# Side-chain changes in a minibinder against a *Hylemonella gracilis* transporter

A phenylalanine lies on the strands that form this site on a *Hylemonella gracilis* transporter, among other aromatic, aliphatic and polar residues. The binder is a helical protein of 78 residues. All structures and binding outcomes described here are computed predictions rather than measurements.

Target sequence: MLLVGMAVLASSAQAAGGHHAVDDATILAPRACVADAWVGDSATTLLHLGASCGVGPVEVGLSAEHERSLNSDSDYPSQTGLGLGLKWAHAVDPEVGLGLSYELGLDARPFPPEYALSSFNGLFTWTPSWSARREYALHLNIGTDIVDGRNGGGDEDYSRWGVALEWTPDGARLPAMMTDMGQWSFIGERFRRFEADYLRLGLRIGVGRNGNIDISRQQGVSGTDEGGRWFFGVTMPLEIR

Starting binder: SRRFFLRILDFLLRISPDPLSAGFSGFFIYFFARRAAREGELSEEEVEEIYREIVRRLSPEEYFLFEAFVDFFMGRRR

In silico complex, binder last:
């Protein structure tokens, strides 16, 4: 319950942002779609499937998550969540390297312990120019999660924030073996969800347009006894012509 | 502080590209102002002033969207 439920809630509102906790401010271009899948592994196994598309000026996403406890003696050894997301750009300035976007999410677990979650998030991305080098990106998320408990009565809101630094080295600085696989990015994130703080370090290999694979390790820092969790994910473009 | 919230609001509205973004920006500021009041960092009078200033800055279309977001996210918990 403590680790597994929180991880599923933390992830479902971010289906459109892929496999890292701090989302960037970019949205899919109109008619561009992706599908993604990722697995998280620790004391529980968490599986995520999602799809997102650019629809006019917005990005719309759907997701499903399934979580199975390896050693749970609770009444809920497995849980399934469903998510719906909407993301749109507030301001984008490529010359300054600035992006601002808003994100909304609705998530539900239709089986006990049942609940509904609504969320919103302000997303900021800055990619400073050092002449022709935009190897670094800073991401900031500020928002809230609102949990509506079917059996508990009142709603509770929880602060949600995150900061991430992303480094995408110029391919000329990497061995050809690495660049033959794709574009490499290294990501470090510190974030808060549901009164717990986390640190996540990982890498992403971009393949073609909108595709990637990624791996990361997340560690609880405060407000949780969660040790470490590995994530592995794949994002694939879907052809819509 | 009230002044901080209003400065951020002005910035967000100035760069707003459409009524959806403007309406949501108003909601975003109001939500966090209301939270600050619950935590004792703002008075209820200050939050009411922020609400009035948001409404004053929005067009009728933007106001409609602002109230829709308020109703959706805060309707049972104002």
């Amino acid at each position: 319950m403590l680790l597994v439920g929180m991880a599923v809630l933390a992830s479902s509102a971010q289906a459109a942002g892929g496999h890292h906790a701090v989302d960037d401010a970019t949205i899919l271009a109109p008619r561009a779609c992706v599908a993604d899948a990722w697995v998280g592994d620790s004391a529980t196994t968490l599986l995520h499937l999602g799809a997102s598309c650019g629809v006019g000026p917005v990005e719309v996403g759907l997701s499903a998550e399934h979580e199975r406890s390896l050693n749970s003696d609770s009444d809920y050894p497995s849980q399934t969540g469903l998510g719906l997301g909407l993301k749109w750009a507030h301001a984008v300035d490529p010359e300054v390297g600035l992006g601002l976007s808003y994100e909304l999410g609705l998530d539900a677990r239709p089986f006990p312990p049942e609940y509904a979650l609504s969320s919103f998030n302000g997303l900021f991305t800055w990619t400073p120019s050092w002449s022709a080098r935009r190897e670094y990106a800073l991401h900031l998320n500020i928002g809230t999660d609102i949990v509506d408990g079917r059996n508990g009565g009142g709603d509770e809101d929880y602060s949600r924030w995150g900061v991430a630094l992303e480094w995408t080295p110029d391919g000329a600085r990497l061995p050809a073996m690495m660049t033959d696989m794709g574009q490499w990015s290294f990501i470090g994130e510190r974030f808060r969800r549901f009164e717990a703080d986390y640190l996540r370090l990982g890498l992403r290999i971009g393949v073609g347009r909108n595709g990637n694979i990624d791996i990361s390790r997340q560690q609880g820092v405060s407000g949780t006894d969660e040790g470490g969790r590995w994530f592995f994910g794949v994002t694939m473009p879907l052809e819509i012509r | 502080s009230r002044r901080f919230f209003l400065r951020i609001l002005d910035f967000l509205l100035r760069i707003s590209p459409d009524p959806l973004s403007a309406g949501f920006s108003g909601f975003f500021i109001y939500f966090f102002a209301r939270r600050a009041a619950r935590e004792g960092e703002l008075s209820e009078e200050e939050v009411e002033e922020i609400y009035r200033e948001i409404v004053r800055r929005l067009s009728p279309e933007e106001y409609f969207l602002f109230e829709a977001f308020v109703d959706f996210f805060m309707g049972r918990r104002r």

In the starting model, binder helix 2 runs across target W88, Y102 and F120 toward D157. The end of helix 1 meets target H90, and helix 4 covers L104, L106 and I146. Each round alters the baseline, meaning the best design so far, and is compared with it. Changes always refer to binder residues.

## 1. F31W + L65A

F31W + L65A is predicted to be advantageous and becomes the baseline. In helix 2, W31 keeps the phenylalanine's contacts with target F120, T144, I146 and D157 and adds a hydrogen bond to T144, as an indole NH can. Binder F32 also gains contact with target I142. Position 65, in helix 4, has no consistent target contact before or after. Neither change is tested alone, so the credit cannot be assigned.

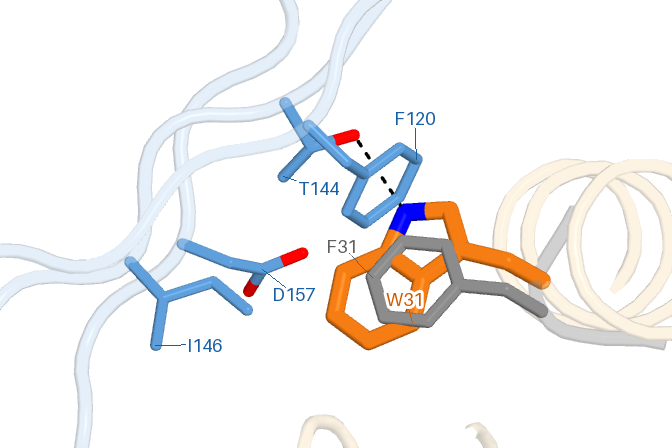
F31W, with the old side chain in gray, the new one in orange and target F120, T144, I146 and D157 in blue. Dashes in these pictures mark polar contacts in a single prediction; the text goes by what most predictions agree on, which may be fewer bonds.

## 2. R35A

R35A underperforms severely in silico and is discarded. In helix 2, R35 forms a salt bridge with target D157 and a hydrogen bond to S159. Alanine can make neither, and the binder can no longer be placed reliably, suggesting that this position helps anchor it.

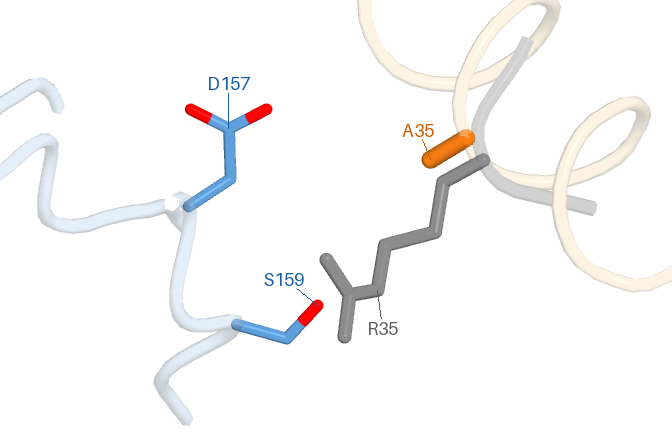
R35A beside target D157 and S159.

## 3. F27Y

F27Y is predicted to be highly damaging, and the baseline stands. Both rings rest against target F120 from helix 2, so the contacts do not explain the loss. The added hydroxyl may be poorly accommodated in these nonpolar surroundings.

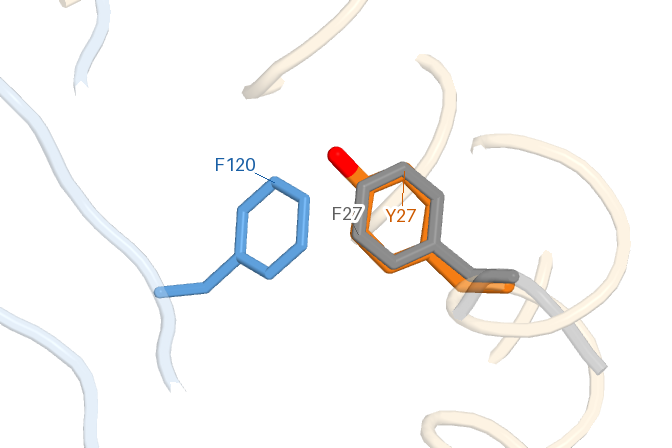
F27Y beside target F120.

## 4. S16A

S16A outperforms the baseline in silico and is carried forward. This residue, in the loop after helix 1, only grazes target H90 as either serine or alanine. The benefit has no evident source at the interface and could reflect the loop's conformational preferences.

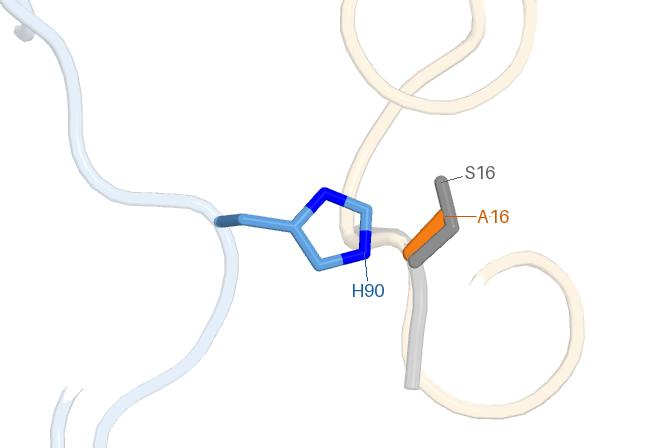
S16A near target H90.

## 5. F27I

F27I is predicted to be strongly damaging and is dropped. Isoleucine loses the contact with target F120, as does binder F32. The W31 hydrogen bond to target T144 and a salt bridge from binder R76 to target D155 also disappear, despite new contacts for binder S21 and R35. Taken with F27Y, this suggests that the position needs a ring that is both long enough and wholly nonpolar.

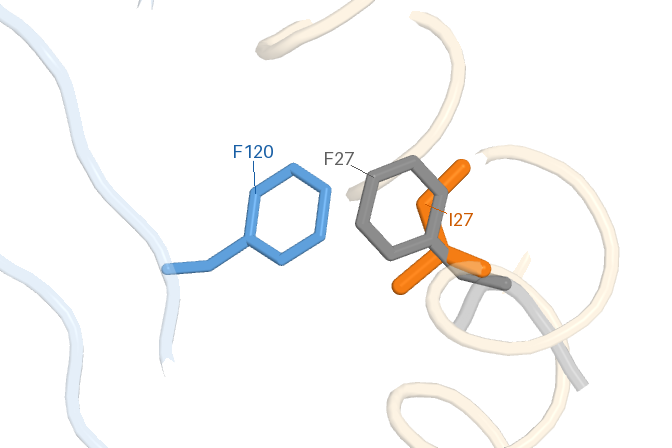
F27I near target F120.

## 6. P17H + R35Q

P17H + R35Q underperforms by a wide margin in silico and is not kept. Loop residue P17 sits against target H90, whereas histidine only brushes H90 and A91. Neutral Q35 gives up the salt bridge to target D157 and the hydrogen bond to S159. Losing that charge is a plausible cause, given R35A, but the proline replacement may also contribute.

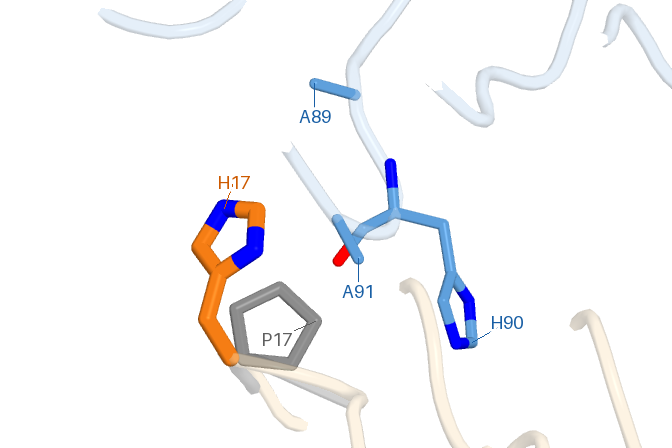
P17H near target A89, H90 and A91.

## 7. W31Y

W31Y is predicted to be tolerated, without gain, so tryptophan stays. Tyrosine still meets target F120, T144 and D157, but leaves I146 and hydrogen-bonds to D157 instead of T144. Binder F32 loses target I142, while F73 and R77 gain contacts. Either aromatic hydrogen-bond donor appears to suit this boundary between nonpolar and polar surface.

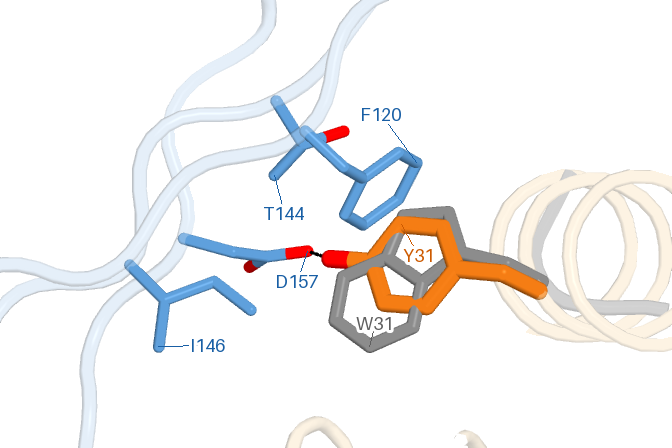
W31Y among target F120, T144, I146 and D157.

## 8. F69L

With F69L, the design underperforms markedly in silico, and phenylalanine is retained. This helix 4 residue makes only glancing contact with target L104 in either form, and binder L20 and F73 actually gain contacts. The interface offers no explanation, though the ring may support the binder's own core.

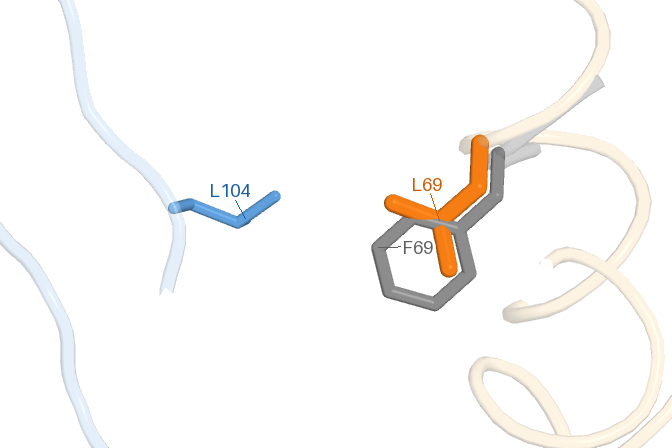
F69L near target L104.

## 9. S25L

S25L is predicted to be tolerated and leaves the baseline in place. In helix 2, the serine's hydrogen bond to target Y102 gives way to nonpolar contact with the same residue. Binder I15 shifts from target H90 and A91 to V92, and binder L12 loses its backbone hydrogen bond to H90. Gains and losses seem to balance.

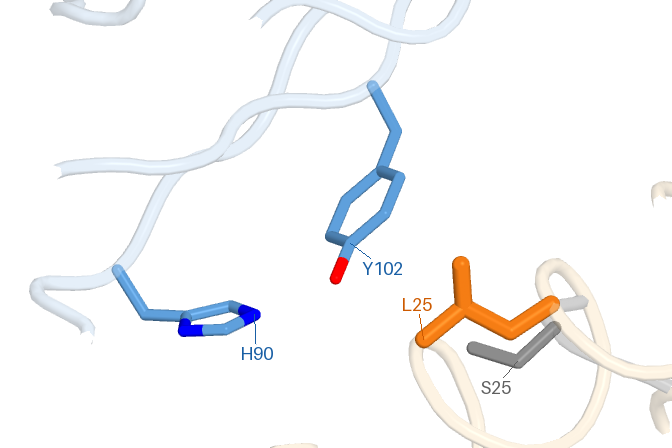
S25L near target H90 and Y102.

## 10. F32M

F32M is predicted to be damaging and is set aside. From helix 2, F32 spans target F120, I142 and G143, while methionine retains only I142. A broad, flat ring probably covers the surface over a glycine better than a narrow, flexible chain does.

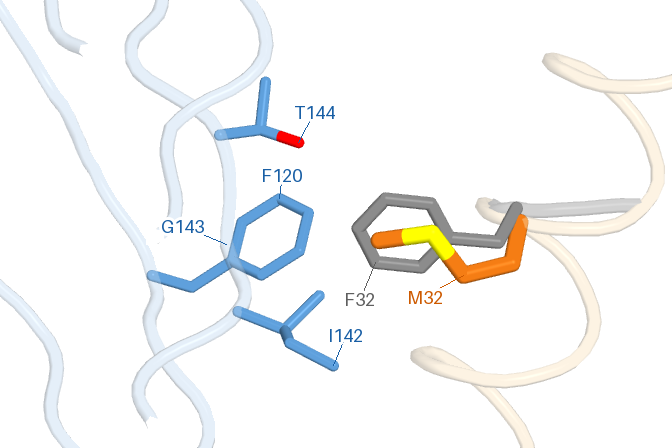
F32M near target F120, I142, G143 and T144.

## 11. I15T

I15T outperforms the baseline in silico and replaces it. At the end of helix 1, isoleucine lies against target H90 and A91, whereas threonine hydrogen-bonds to H90. Threonine keeps the branched shape while adding a hydroxyl, which likely suits a histidine neighbor better than hydrocarbon alone.

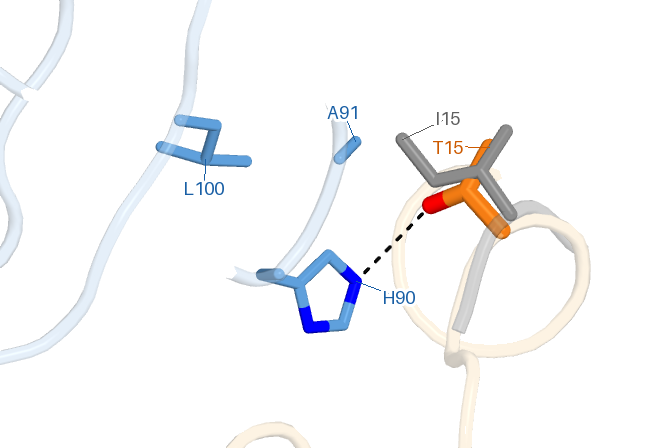
I15T near target H90, A91 and L100.

## 12. F11A + S21K

F11A + S21K is predicted to be severely damaging and is rejected. In helix 1, alanine loses the slight contact of F11 with target L100. In helix 2, K21 trades the serine's hydrogen bond to target W88 for one to the A89 backbone, and leans against W88 and H90. The loss could arise from weakened binder packing, a bulky charge beside these rings, or both.

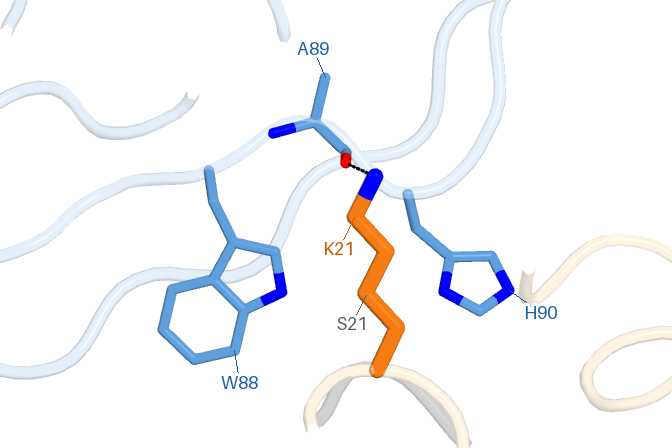
S21K beside target W88, A89 and H90.

## 13. F24R

F24R underperforms drastically in silico and is not adopted. From helix 2, F24 nestles among target W88, Y102, L104 and F120. With arginine, the model gives no dependable binding position, probably because a charge is costly to bury in this hydrophobic patch.

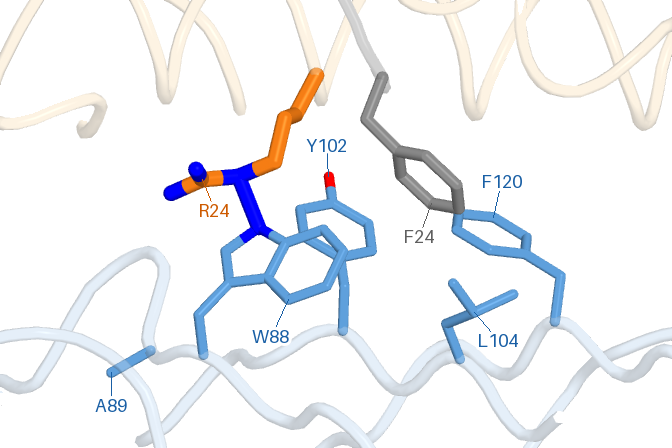
F24R near target W88, A89, Y102, L104 and F120.

## 14. F24M + F32P

F24M + F32P is predicted to be very damaging, so both phenylalanines remain. M24 preserves contact with target W88, Y102, L104 and F120, while P32 loses its hold on F120, I142 and G143. Proline removes the ring and may distort helix 2, making it the likelier cause, although F24M is not tested separately.

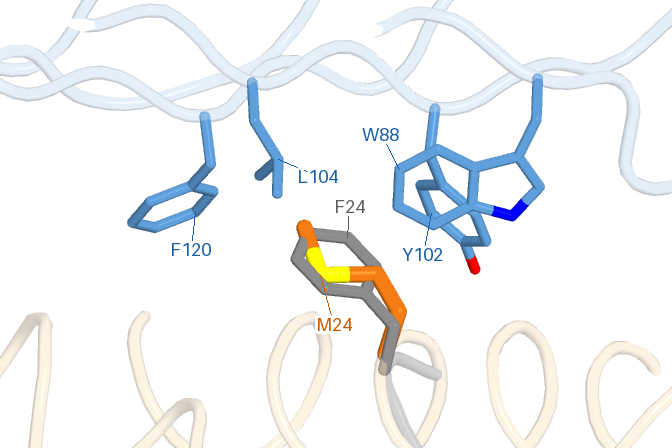
F24M among target W88, Y102, L104 and F120.

## 15. F72H

F72H is predicted to be tolerated but is not carried forward. In helix 4, F72 touches target L106, while the smaller, more polar histidine has no persistent target partner. That contact appears dispensable.

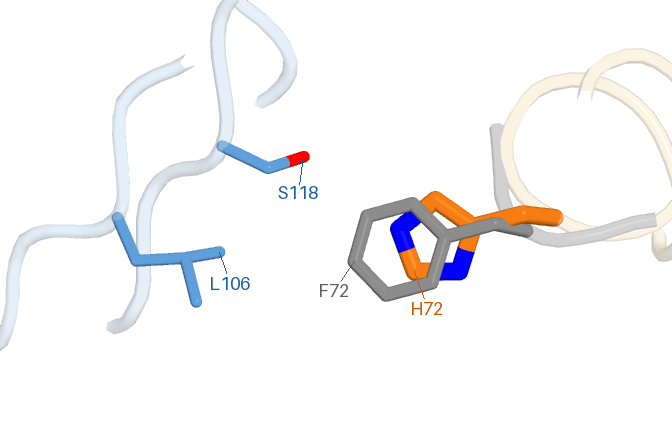
F72H near target L106 and S118.

## 16. R35K

R35K performs about as well as the baseline in silico, and arginine stays. Lysine keeps the hydrogen bond to target S159, though not the salt bridge with D157. Set against the alanine and glutamine variants, this suggests that a long, positive side chain reaching S159 matters more than the salt bridge itself.

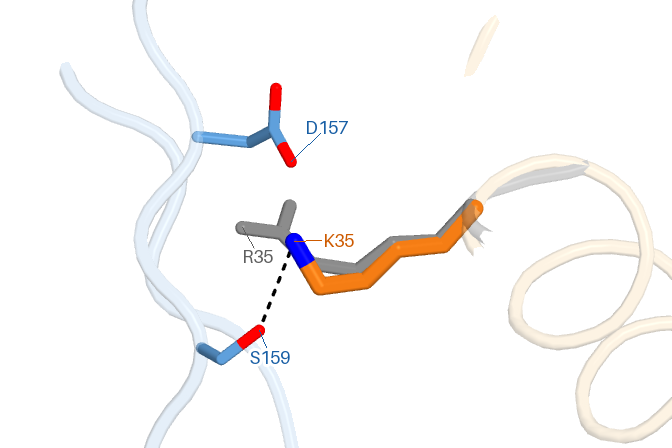
R35K beside target D157 and S159.

## 17. F73Y

F73Y is predicted to be tolerated, with the baseline unchanged. In helix 4, tyrosine keeps contact with target F120 and I146 but loses L104 and S119. Unlike position 27, this site apparently has room for a hydroxyl.

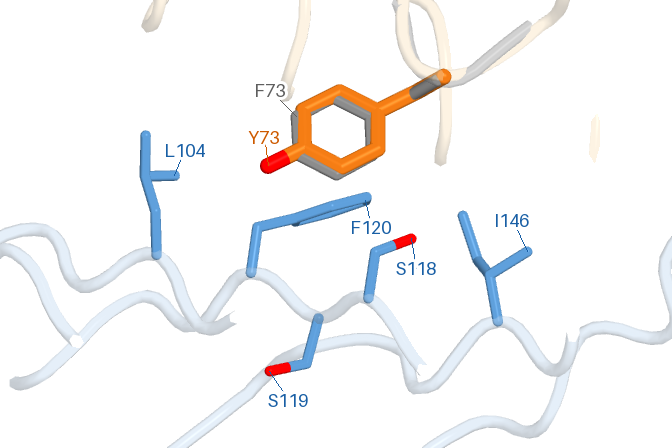
F73Y near target L104, S118, S119, F120 and I146.

## The final design and what the target favors

The best design is the baseline from round 11, carrying I15T + S16A + F31W + L65A. It far outperforms the starting binder in silico, and its interface is predicted with confidence.

Final binder: SRRFFLRILDFLLRTAPDPLSAGFSGFFIYWFARRAAREGELSEEEVEEIYREIVRRLSPEEYFAFEAFVDFFMGRRR

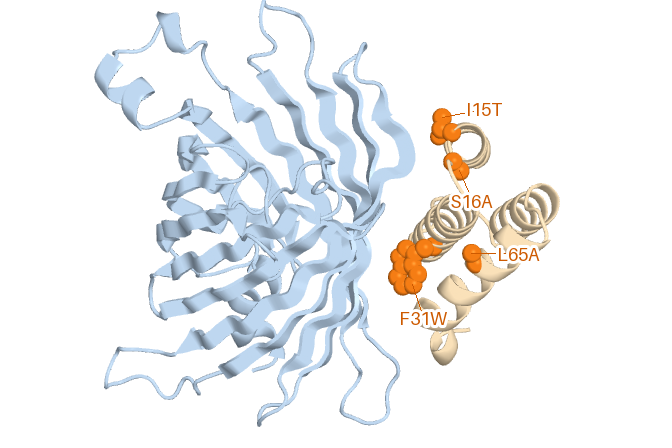
The final complex, with the target in pale blue, the binder in pale orange and the side chains that differ from the start as orange spheres.

The predictions favor an aromatic face on binder helix 2, centered on target F120. Phenylalanine is the preferred choice at binder positions 24, 27 and 32. F28 shares this face but is untested. Position 31 accepts tryptophan or tyrosine, each able to hydrogen-bond nearby.

At the polar margins, the predictions favor arginine or lysine at binder position 35, facing target D157 and S159. Near target H90, they prefer threonine at binder position 15 and alanine at 16. Binder positions 25, 72 and 73 accept the substitutions tried, whereas F69 is best retained despite its minimal target contact.

The changes to avoid are a charge at position 24, a hydroxyl or branched aliphatic chain at 27, loss of the ring at 32, and truncation at 35. P17H, R35Q, F11A, S21K, F24M and F32P occur only in strongly disfavored pairs, so their individual costs remain unresolved.